Side-chain recognition between a nanobody and a HigA2-like protein

The target is a HigA2-like helix-turn-helix domain-containing protein from a Thiotrichaceae bacterium: MTTHQTKSSGNVFADLGIEDSANFKIRAELMMAIDQWVHSSRLKQKDAAEILGIKQSRVSDLVNGKIDKFTVDFLINLLALTEQKVELKIKAA

The starting binder is a nanobody of 121 residues: QVQLVESGGGLVQAGGSLRLSCTASGYTGRFNVMAWYRQAPGKERELVAAIYSIGLTVYADSVKGRFTISRDNTKNTVSLQMDSLKPEDTAVYYCNAVKINPDDEGSEDFWGQGTQVTVSS

Modelled complex:
Amino acid sequence: MTTHQTKSSGNVFADLGIEDSANFKIRAELMMAIDQWVHSSRLKQKDAAEILGIKQSRVSDLVNGKIDKFTVDFLINLLALTEQKVELKIKAA
Amino acid sequence: QVQLVESGGGLVQAGGSLRLSCTASGYTGRFNVMAWYRQAPGKERELVAAIYSIGLTVYADSVKGRFTISRDNTKNTVSLQMDSLKPEDTAVYYCNAVKINPDDEGSEDFWGQGTQVTVSS
């Protein structure tokens, strides 16, 4: 791992040498997209929970960054209910 | 134009505490990540702590248990509570804010001018 220059855009997990940093980054970005949807729609957590088909406590976990309680698969399914699409881009390292 | 202003630096004896604060102006949205970096003389800038808009925090191993990062999304303010300070924590601390642009894969980084933290033995 290199630390010669600081990088932005969610690479903090890699910058710290955290195992599975790519998975963490993806989950964090998906959670932020759902959080932004809640915020931009001016939804209360209760109303967001109804649309997402989950309990309000799960919405609270999401907006409070409880990343260990979520999988990439689960988050992609939630995003579909916000009428957002996930596009996959794979680049050589 | 986005500007980040740090405050709270200073001189403190080892074992003491300081609280750094950074407020972003010129942007009404929520930054995806806000972070503190530090750079000691003759060393490269290193990440100290970061916090996501969703409250997820990460810390460098050297500061875990001693530093606490927090943010106020309504004011675009990030803070770093620094306890049990050691001389090794002496550095210029820089506030960083990141806006992720999913459509063009890029991100926009914004940096403060830095605030000096000096920990005397």

Residues are numbered sequentially along each chain, without an antibody numbering scheme. The site centres on a nonpolar, largely helical surface formed by the target's Val12, Phe13, Leu16, Ala28, Met31, Met32 and Ile67. The binder covers it mainly with CDR2, while CDR1 reaches the target's Met32, Asp35 and His39, and CDR3 meets its Ser8, Lys89 and Lys91.

All structures and outcomes here are computed predictions, untested by experiment. Each trial makes substitutions in the template, the best binder so far, and is compared with it.

Trial 1 makes Ser53→Gly/Ile100→Arg. Ser53 in CDR2 only brushes the target's Met32, and Ile100 in CDR3 lies lightly against the target's Glu29 and Met32. Predicted affinity falls sharply, and no reliable pose emerges. Glycine may loosen CDR2, or arginine may fit poorly beside the methionine despite the nearby glutamate.

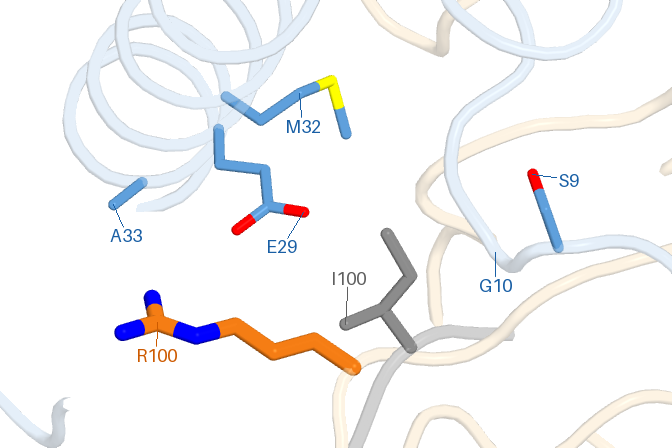
Ile100→Arg near the target's Glu29 and Met32, with the old side chain gray, the new one orange and target residues blue. Dashes in these pictures mark polar contacts in a single prediction; a bond that most other predictions lack is treated as absent in the text.

Trial 2 makes Tyr52→Phe/Val98→Glu. Tyr52 in CDR2 rests on the target's Val12, Phe13, Ala28 and Met32, while Val98 in CDR3 grazes the target's Ser8. Computed binding goes up, and this design becomes the template. Phe52 keeps the same partners, and Glu98 makes no stable contact. The binder's Tyr37 gains a hydrogen bond to the target's Ser8 as Asp109 lets go of it, and the binder's Arg30 leaves the target's His39. Removing a hydroxyl from nonpolar surroundings is a plausible source of the gain, though Glu98 may contribute.

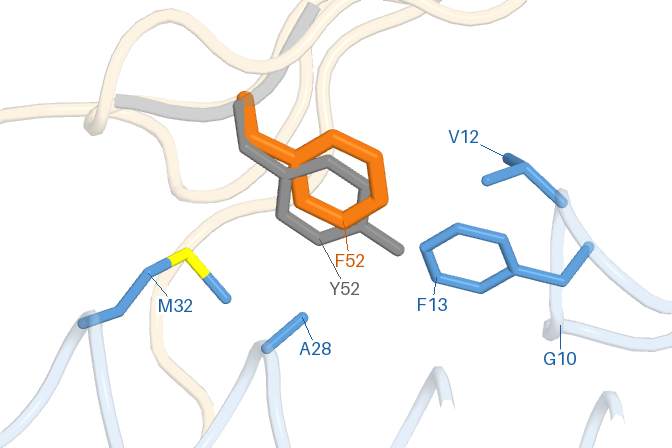
Tyr52→Phe among the target's Val12, Phe13, Ala28 and Met32.

Trial 3 makes Val33→Pro/Glu105→Asp. Val33 in CDR1 is in marginal contact with the target's Val12, and Glu105 in CDR3 has no steady partner in this template. The result is a predicted loss. Pro33 does pack against Val12, and Asp105 forms a salt bridge with the target's Lys89 and a backbone hydrogen bond to its Lys91. These added contacts do not explain the outcome; proline may strain the binder's own backbone.

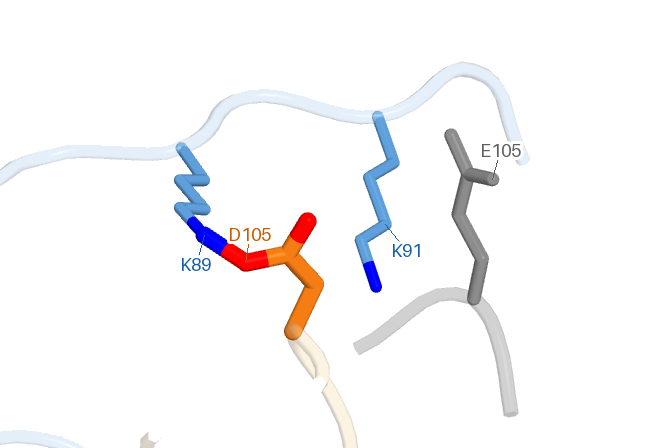
Glu105→Asp beside the target's Lys89 and Lys91, with the old binder laid onto the new pose.

Trial 4 makes Leu56→Phe/Asp109→Glu. Leu56 in CDR2 sits against the target's Phe13 and Ile67, whereas Asp109 in CDR3 now has no lasting contact. The variant underperforms badly in silico and cannot be placed with confidence. Suspicion falls on position 56, where a broad, rigid ring may not fit the space that leucine fills.

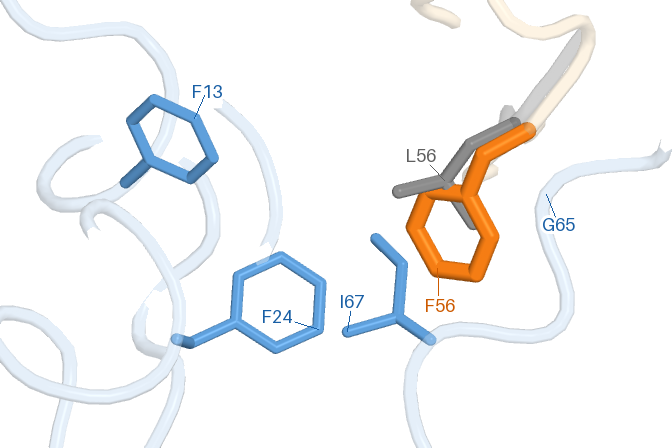
Leu56→Phe near the target's Phe13 and Ile67.

Trial 5 makes Arg30→Tyr/Ala50→Tyr/Phe52→Thr. Arg30 in CDR1 forms a salt bridge with the target's Asp35, Ala50 in CDR2 touches the target's Val12, and Phe52 covers the middle of the nonpolar surface. Computed binding drops steeply, leaving no trustworthy pose. The missing positive charge, crowding at position 50 or the loss of the central ring could each be responsible.

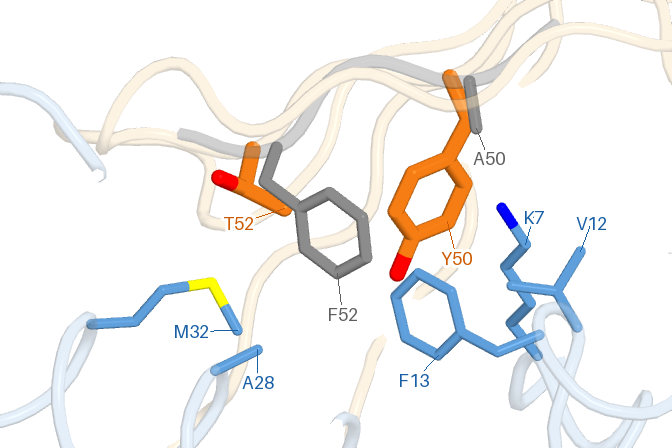
Phe52→Thr/Ala50→Tyr with the target's Val12, Phe13, Ala28 and Met32.

Trial 6 makes Ile54→Val/Ser107→His. Ile54 in CDR2 nestles among the target's Met31, Met32, Asp35 and Gly65, with a backbone hydrogen bond to that glycine. Ser107 in CDR3 has no steady contact here. Predicted affinity falls. The pose shifts, and Val54 keeps the backbone bond but no longer reaches Met31. His107 hydrogen-bonds to the target's Glu29 and the backbone of its Ser8, while the binder's Asp109 returns to Ser8 and Tyr37 leaves it. The new polar bonds may not compensate for the shorter side chain's poorer packing.

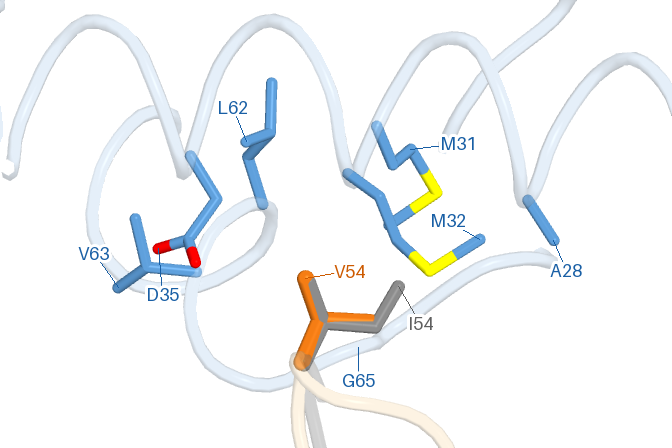
Ile54→Val among the target's Met31, Met32, Asp35 and Gly65.

Trial 7 makes Ile54→Asn/Val58→Ser/Glu105→Tyr. Ile54 fills its niche by the target's methionines, Val58 in CDR2 lies on the target's Phe13 and Leu16, and Glu105 is unpaired. A large predicted loss follows, with no dependable pose. Polar groups at 54 and 58 would have to shed water to lie on a mostly nonpolar surface, which is the likely cost.

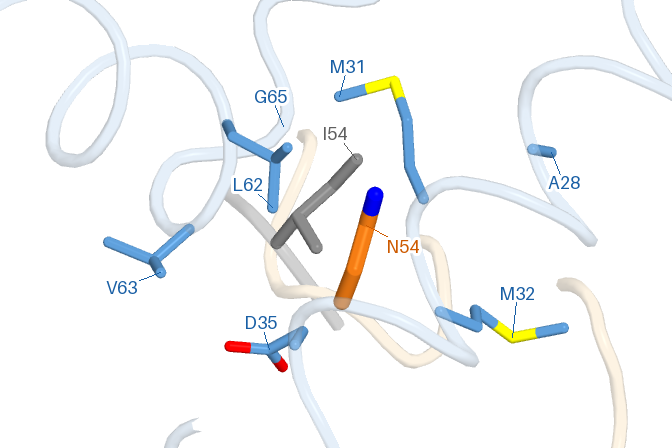
Ile54→Asn near the target's Met31, Met32, Asp35 and Gly65.

Trial 8 makes Asn32→Glu/Glu108→Tyr/Asp109→Asn. The binder's Asn32 in CDR1 leans on the target's Met32, and neither of the CDR3 acids holds a steady contact. This variant outperforms the template in silico and replaces it. Glu32 stays on the methionine, Tyr108 has no firm partner, and Asn109 skims the target's His4, Gln5, Thr6 and Ser8. The binder's Ile100 settles onto the target's Glu29, while Tyr37 loses its bond to Ser8. Reducing the negative charge of CDR3 may help it lie along the target's N-terminal segment, but no single substitution can be credited.

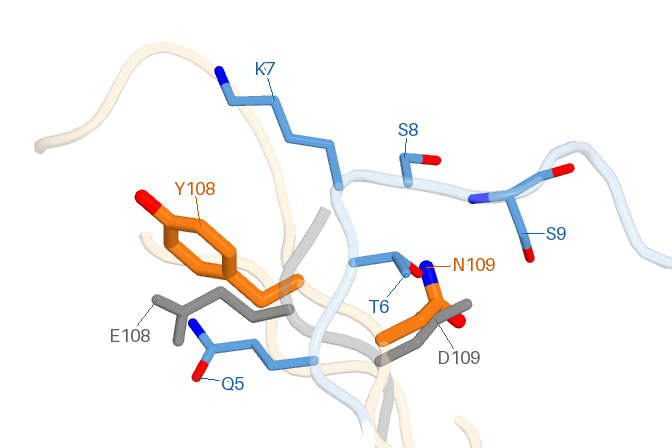
Asp109→Asn/Glu108→Tyr alongside the target's Gln5, Thr6, Lys7 and Ser8.

Trial 9 makes Val33→Ile/Tyr59→Leu. Both old residues are peripheral, Val33 just reaching the target's Val12 and Tyr59, in CDR2, its Leu16. There is a predicted gain, and both substitutions pass into the template. Ile33 has no stable target contact, Leu59 still only grazes Leu16, and the binder's Leu47 loses a contact with the target's Asp15. The contacts offer no explanation, so the effect may lie within the nanobody itself.

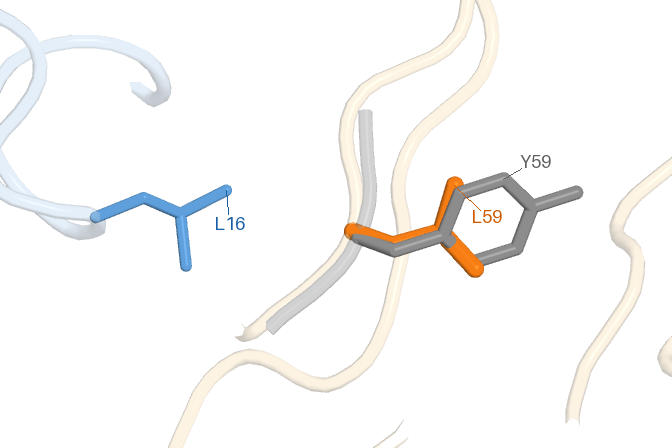
Tyr59→Leu beside the target's Leu16.

Trial 10 makes Glu32→Asn/Ser107→Thr/Tyr108→Glu. Glu32 rests on the target's Met32. In this template Ser107 hydrogen-bonds to the backbone of the target's Ser8, and Tyr108 lies against its Gln5. Computed binding is essentially unchanged, and the template stands. Asn32 keeps the methionine contact, while Thr107 and Glu108 have no steady partners. Unless opposing effects cancel, these CDR3 contacts add little, and position 32 accepts either residue.

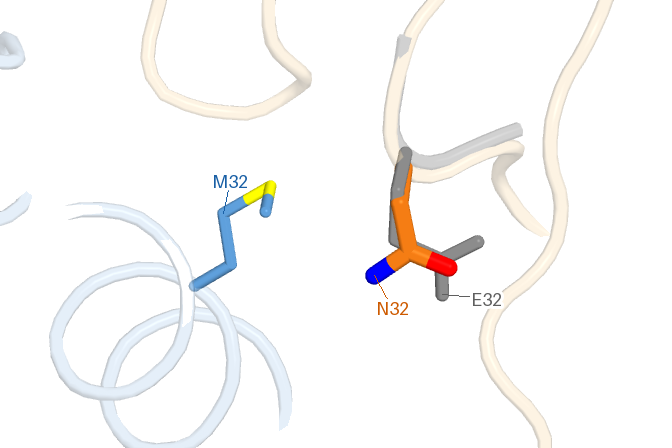
The binder's Glu32→Asn next to the target's Met32.

Trial 11 makes Phe52→Tyr/Phe110→Arg. Phe52 occupies the nonpolar centre, and Phe110 in CDR3 lies on the target's Thr3 and Gln5. Predicted affinity falls a long way. Tyr52 touches the same residues as phenylalanine, and Arg110 keeps its predecessor's partners while adding a hydrogen bond to Gln5. The binder's Asp104 gains a salt bridge with the target's Lys91, and Ile100 leaves the target's Glu29. The restored hydroxyl may be costly to bury, although the loss of the ring at 110 could also matter.

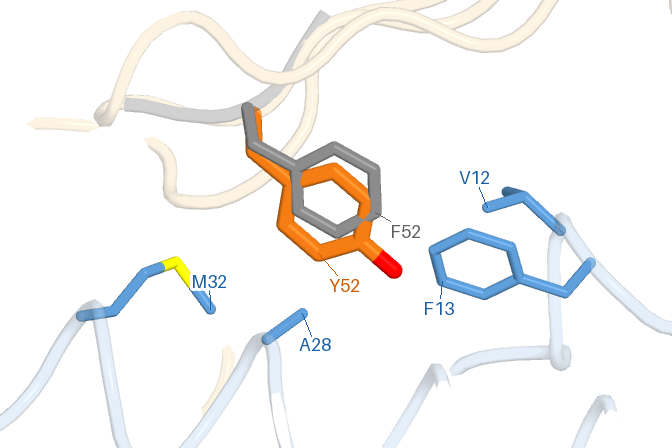
Phe52→Tyr among the target's Val12, Phe13, Ala28 and Met32.

Trial 12 makes Leu56→Asn/Gly106→Asn. Leu56 contacts the target's Phe13 and Ile67, and Gly106 in CDR3 passes close to its Ser8. Computed binding goes down heavily, and no convincing pose is found. Asparagine is close to leucine in size but polar, so it probably suits those hydrophobic partners poorly. Replacing the glycine may also restrict CDR3.

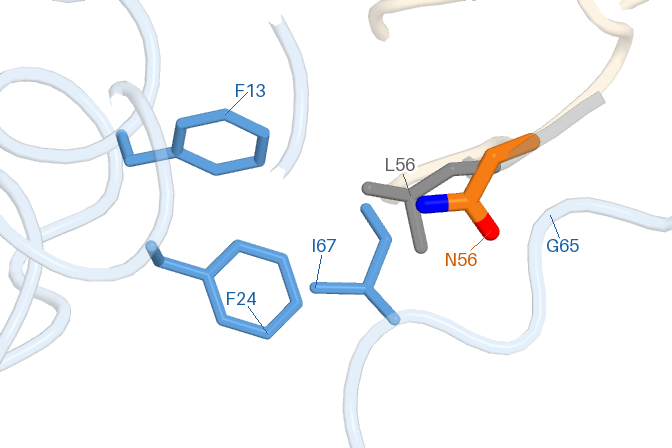
Leu56→Asn near the target's Phe13 and Ile67.

Trial 13 makes Arg30→Ile/Ala50→Gly/Ile54→Arg. Arg30 pairs with the target's Asp35, Ala50 now only brushes the target's Val12, and Ile54 lies by the target's methionines and Gly65. The predicted loss is severe, and the pose is left uncertain. Arginine at 54 apparently cannot make up for removing it at 30, perhaps because a long, charged side chain is ill suited to that niche. Glycine at 50 may also loosen the binder.

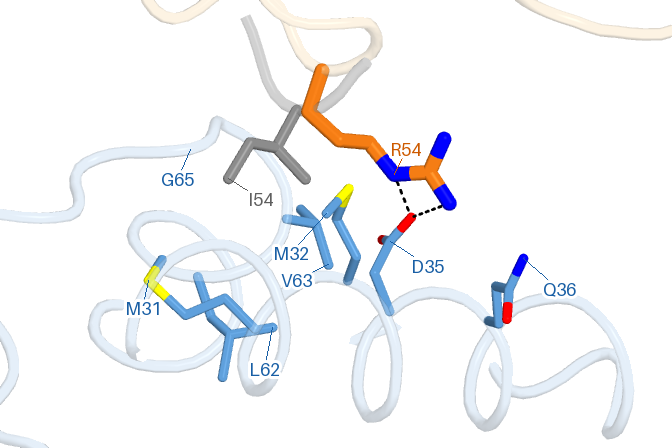
Ile54→Arg near the target's Met31, Met32, Asp35 and Gly65.

Trial 14 makes Tyr108→Trp/Asn109→Phe. Tyr108 touches the target's Gln5, while Asn109 now pairs backbone to backbone with the target's Thr6 and hydrogen-bonds to its Ser8. Predicted affinity holds about level, and the template is retained. The pose shifts, bringing Trp108 onto the target's His4 and Phe109 onto its Thr6. This part of the interface seems adaptable, with aromatic packing standing in for hydrogen bonds.

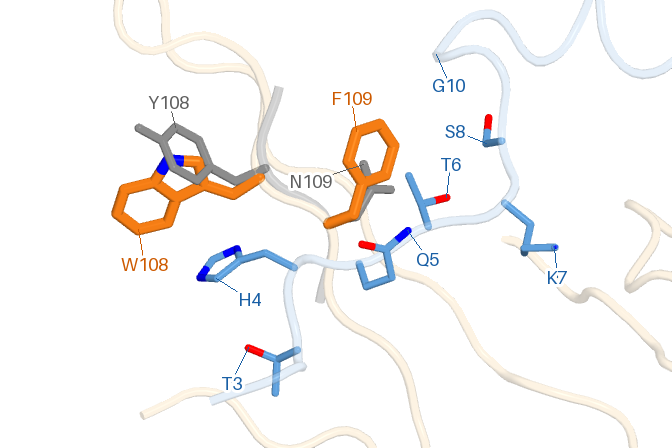
Asn109→Phe/Tyr108→Trp along the target's His4, Gln5, Thr6 and Ser8.

Trial 15 makes Ile54→Thr/Leu56→Val/Leu59→Phe. Ile54 and Leu56 together span the target's Met31, Met32, Phe13 and Ile67, while Leu59 lies at the fringe near its Leu16. The design underperforms by a wide margin in silico and has no well-defined pose. Shortening both central side chains, and making one polar, probably leaves the surface poorly covered, though a role for Phe59 cannot be excluded.

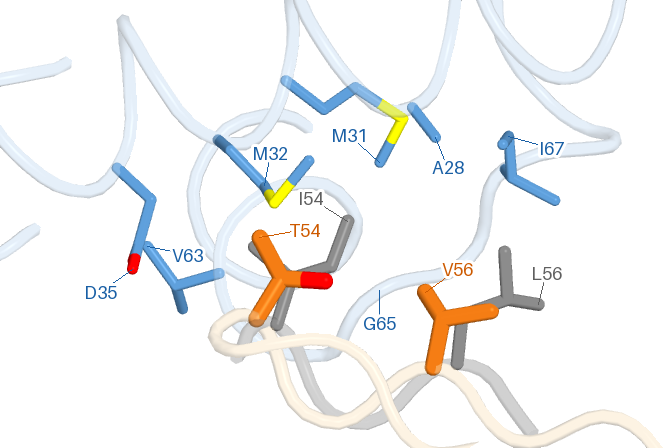
Ile54→Thr/Leu56→Val near the target's Met31, Met32, Gly65 and Ile67.

Trial 16 makes Glu32→Asn/Phe52→Tyr. Glu32 touches the target's Met32, and Phe52 touches its Val12, Phe13, Ala28 and Met32. Computed binding goes down sharply. Both new residues keep those partners, so the contacts alone do not account for the fall. Because Asn32 is tolerated in trial 10, and tyrosine at 52 is also the poorer side of the comparison in trials 2 and 11, the likeliest cause is a hydroxyl buried without a hydrogen-bonding partner.

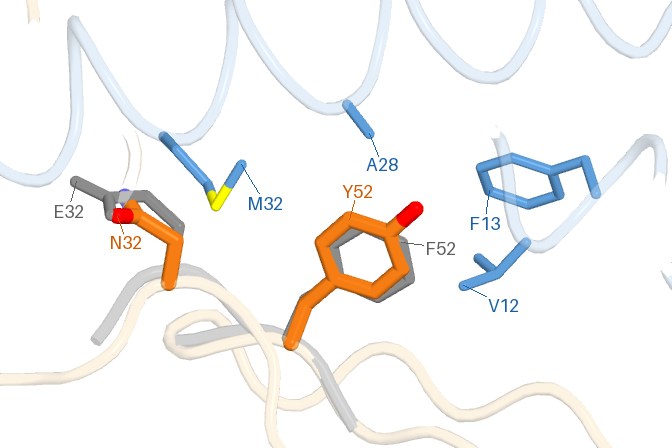
Phe52→Tyr/Glu32→Asn with the target's Val12, Phe13, Ala28 and Met32.

The best design overall is the template from trial 9: QVQLVESGGGLVQAGGSLRLSCTASGYTGRFEIMAWYRQAPGKERELVAAIFSIGLTVLADSVKGRFTISRDNTKNTVSLQMDSLKPEDTAVYYCNAEKINPDDEGSYNFWGQGTQVTVSS

It carries Asn32→Glu/Val33→Ile/Tyr52→Phe/Tyr59→Leu/Val98→Glu/Glu108→Tyr/Asp109→Asn. Its predicted affinity is far above that of the starting nanobody, and its modelled interface is of moderate confidence. Beyond the CDR2 contacts, the binder's Ser107, Asn109 and Trp111 pair backbone to backbone with the target's Ser8, Thr6 and His4, and its Asp104 and Glu105 form salt bridges with the target's Lys7 and Lys91.

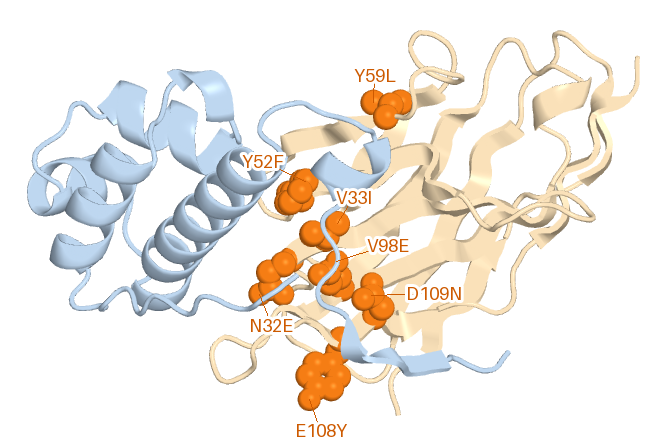
The whole final complex, with the target pale blue, the binder pale orange and the side chains that differ from the start as orange spheres.

For this target, the predictions favor a closely fitted, nonpolar CDR2. They point to phenylalanine at binder position 52 over the target's Val12, Phe13, Ala28 and Met32, isoleucine at 54 by its Met31 and Gly65, and leucine at 56 against its Phe13 and Ile67. Valine at 58, a small alanine at 50 and the salt bridge from Arg30 to the target's Asp35 also appear worth keeping, although they change only in company with those central residues. Binder positions 107 to 109, along the target's N-terminal strand, allow more variety. The predictions argue against a hydroxyl at 52, against polar, shorter or bulkier replacements at 54 and 56, and against trading nonpolar fit at the centre for extra polar contacts at the edge.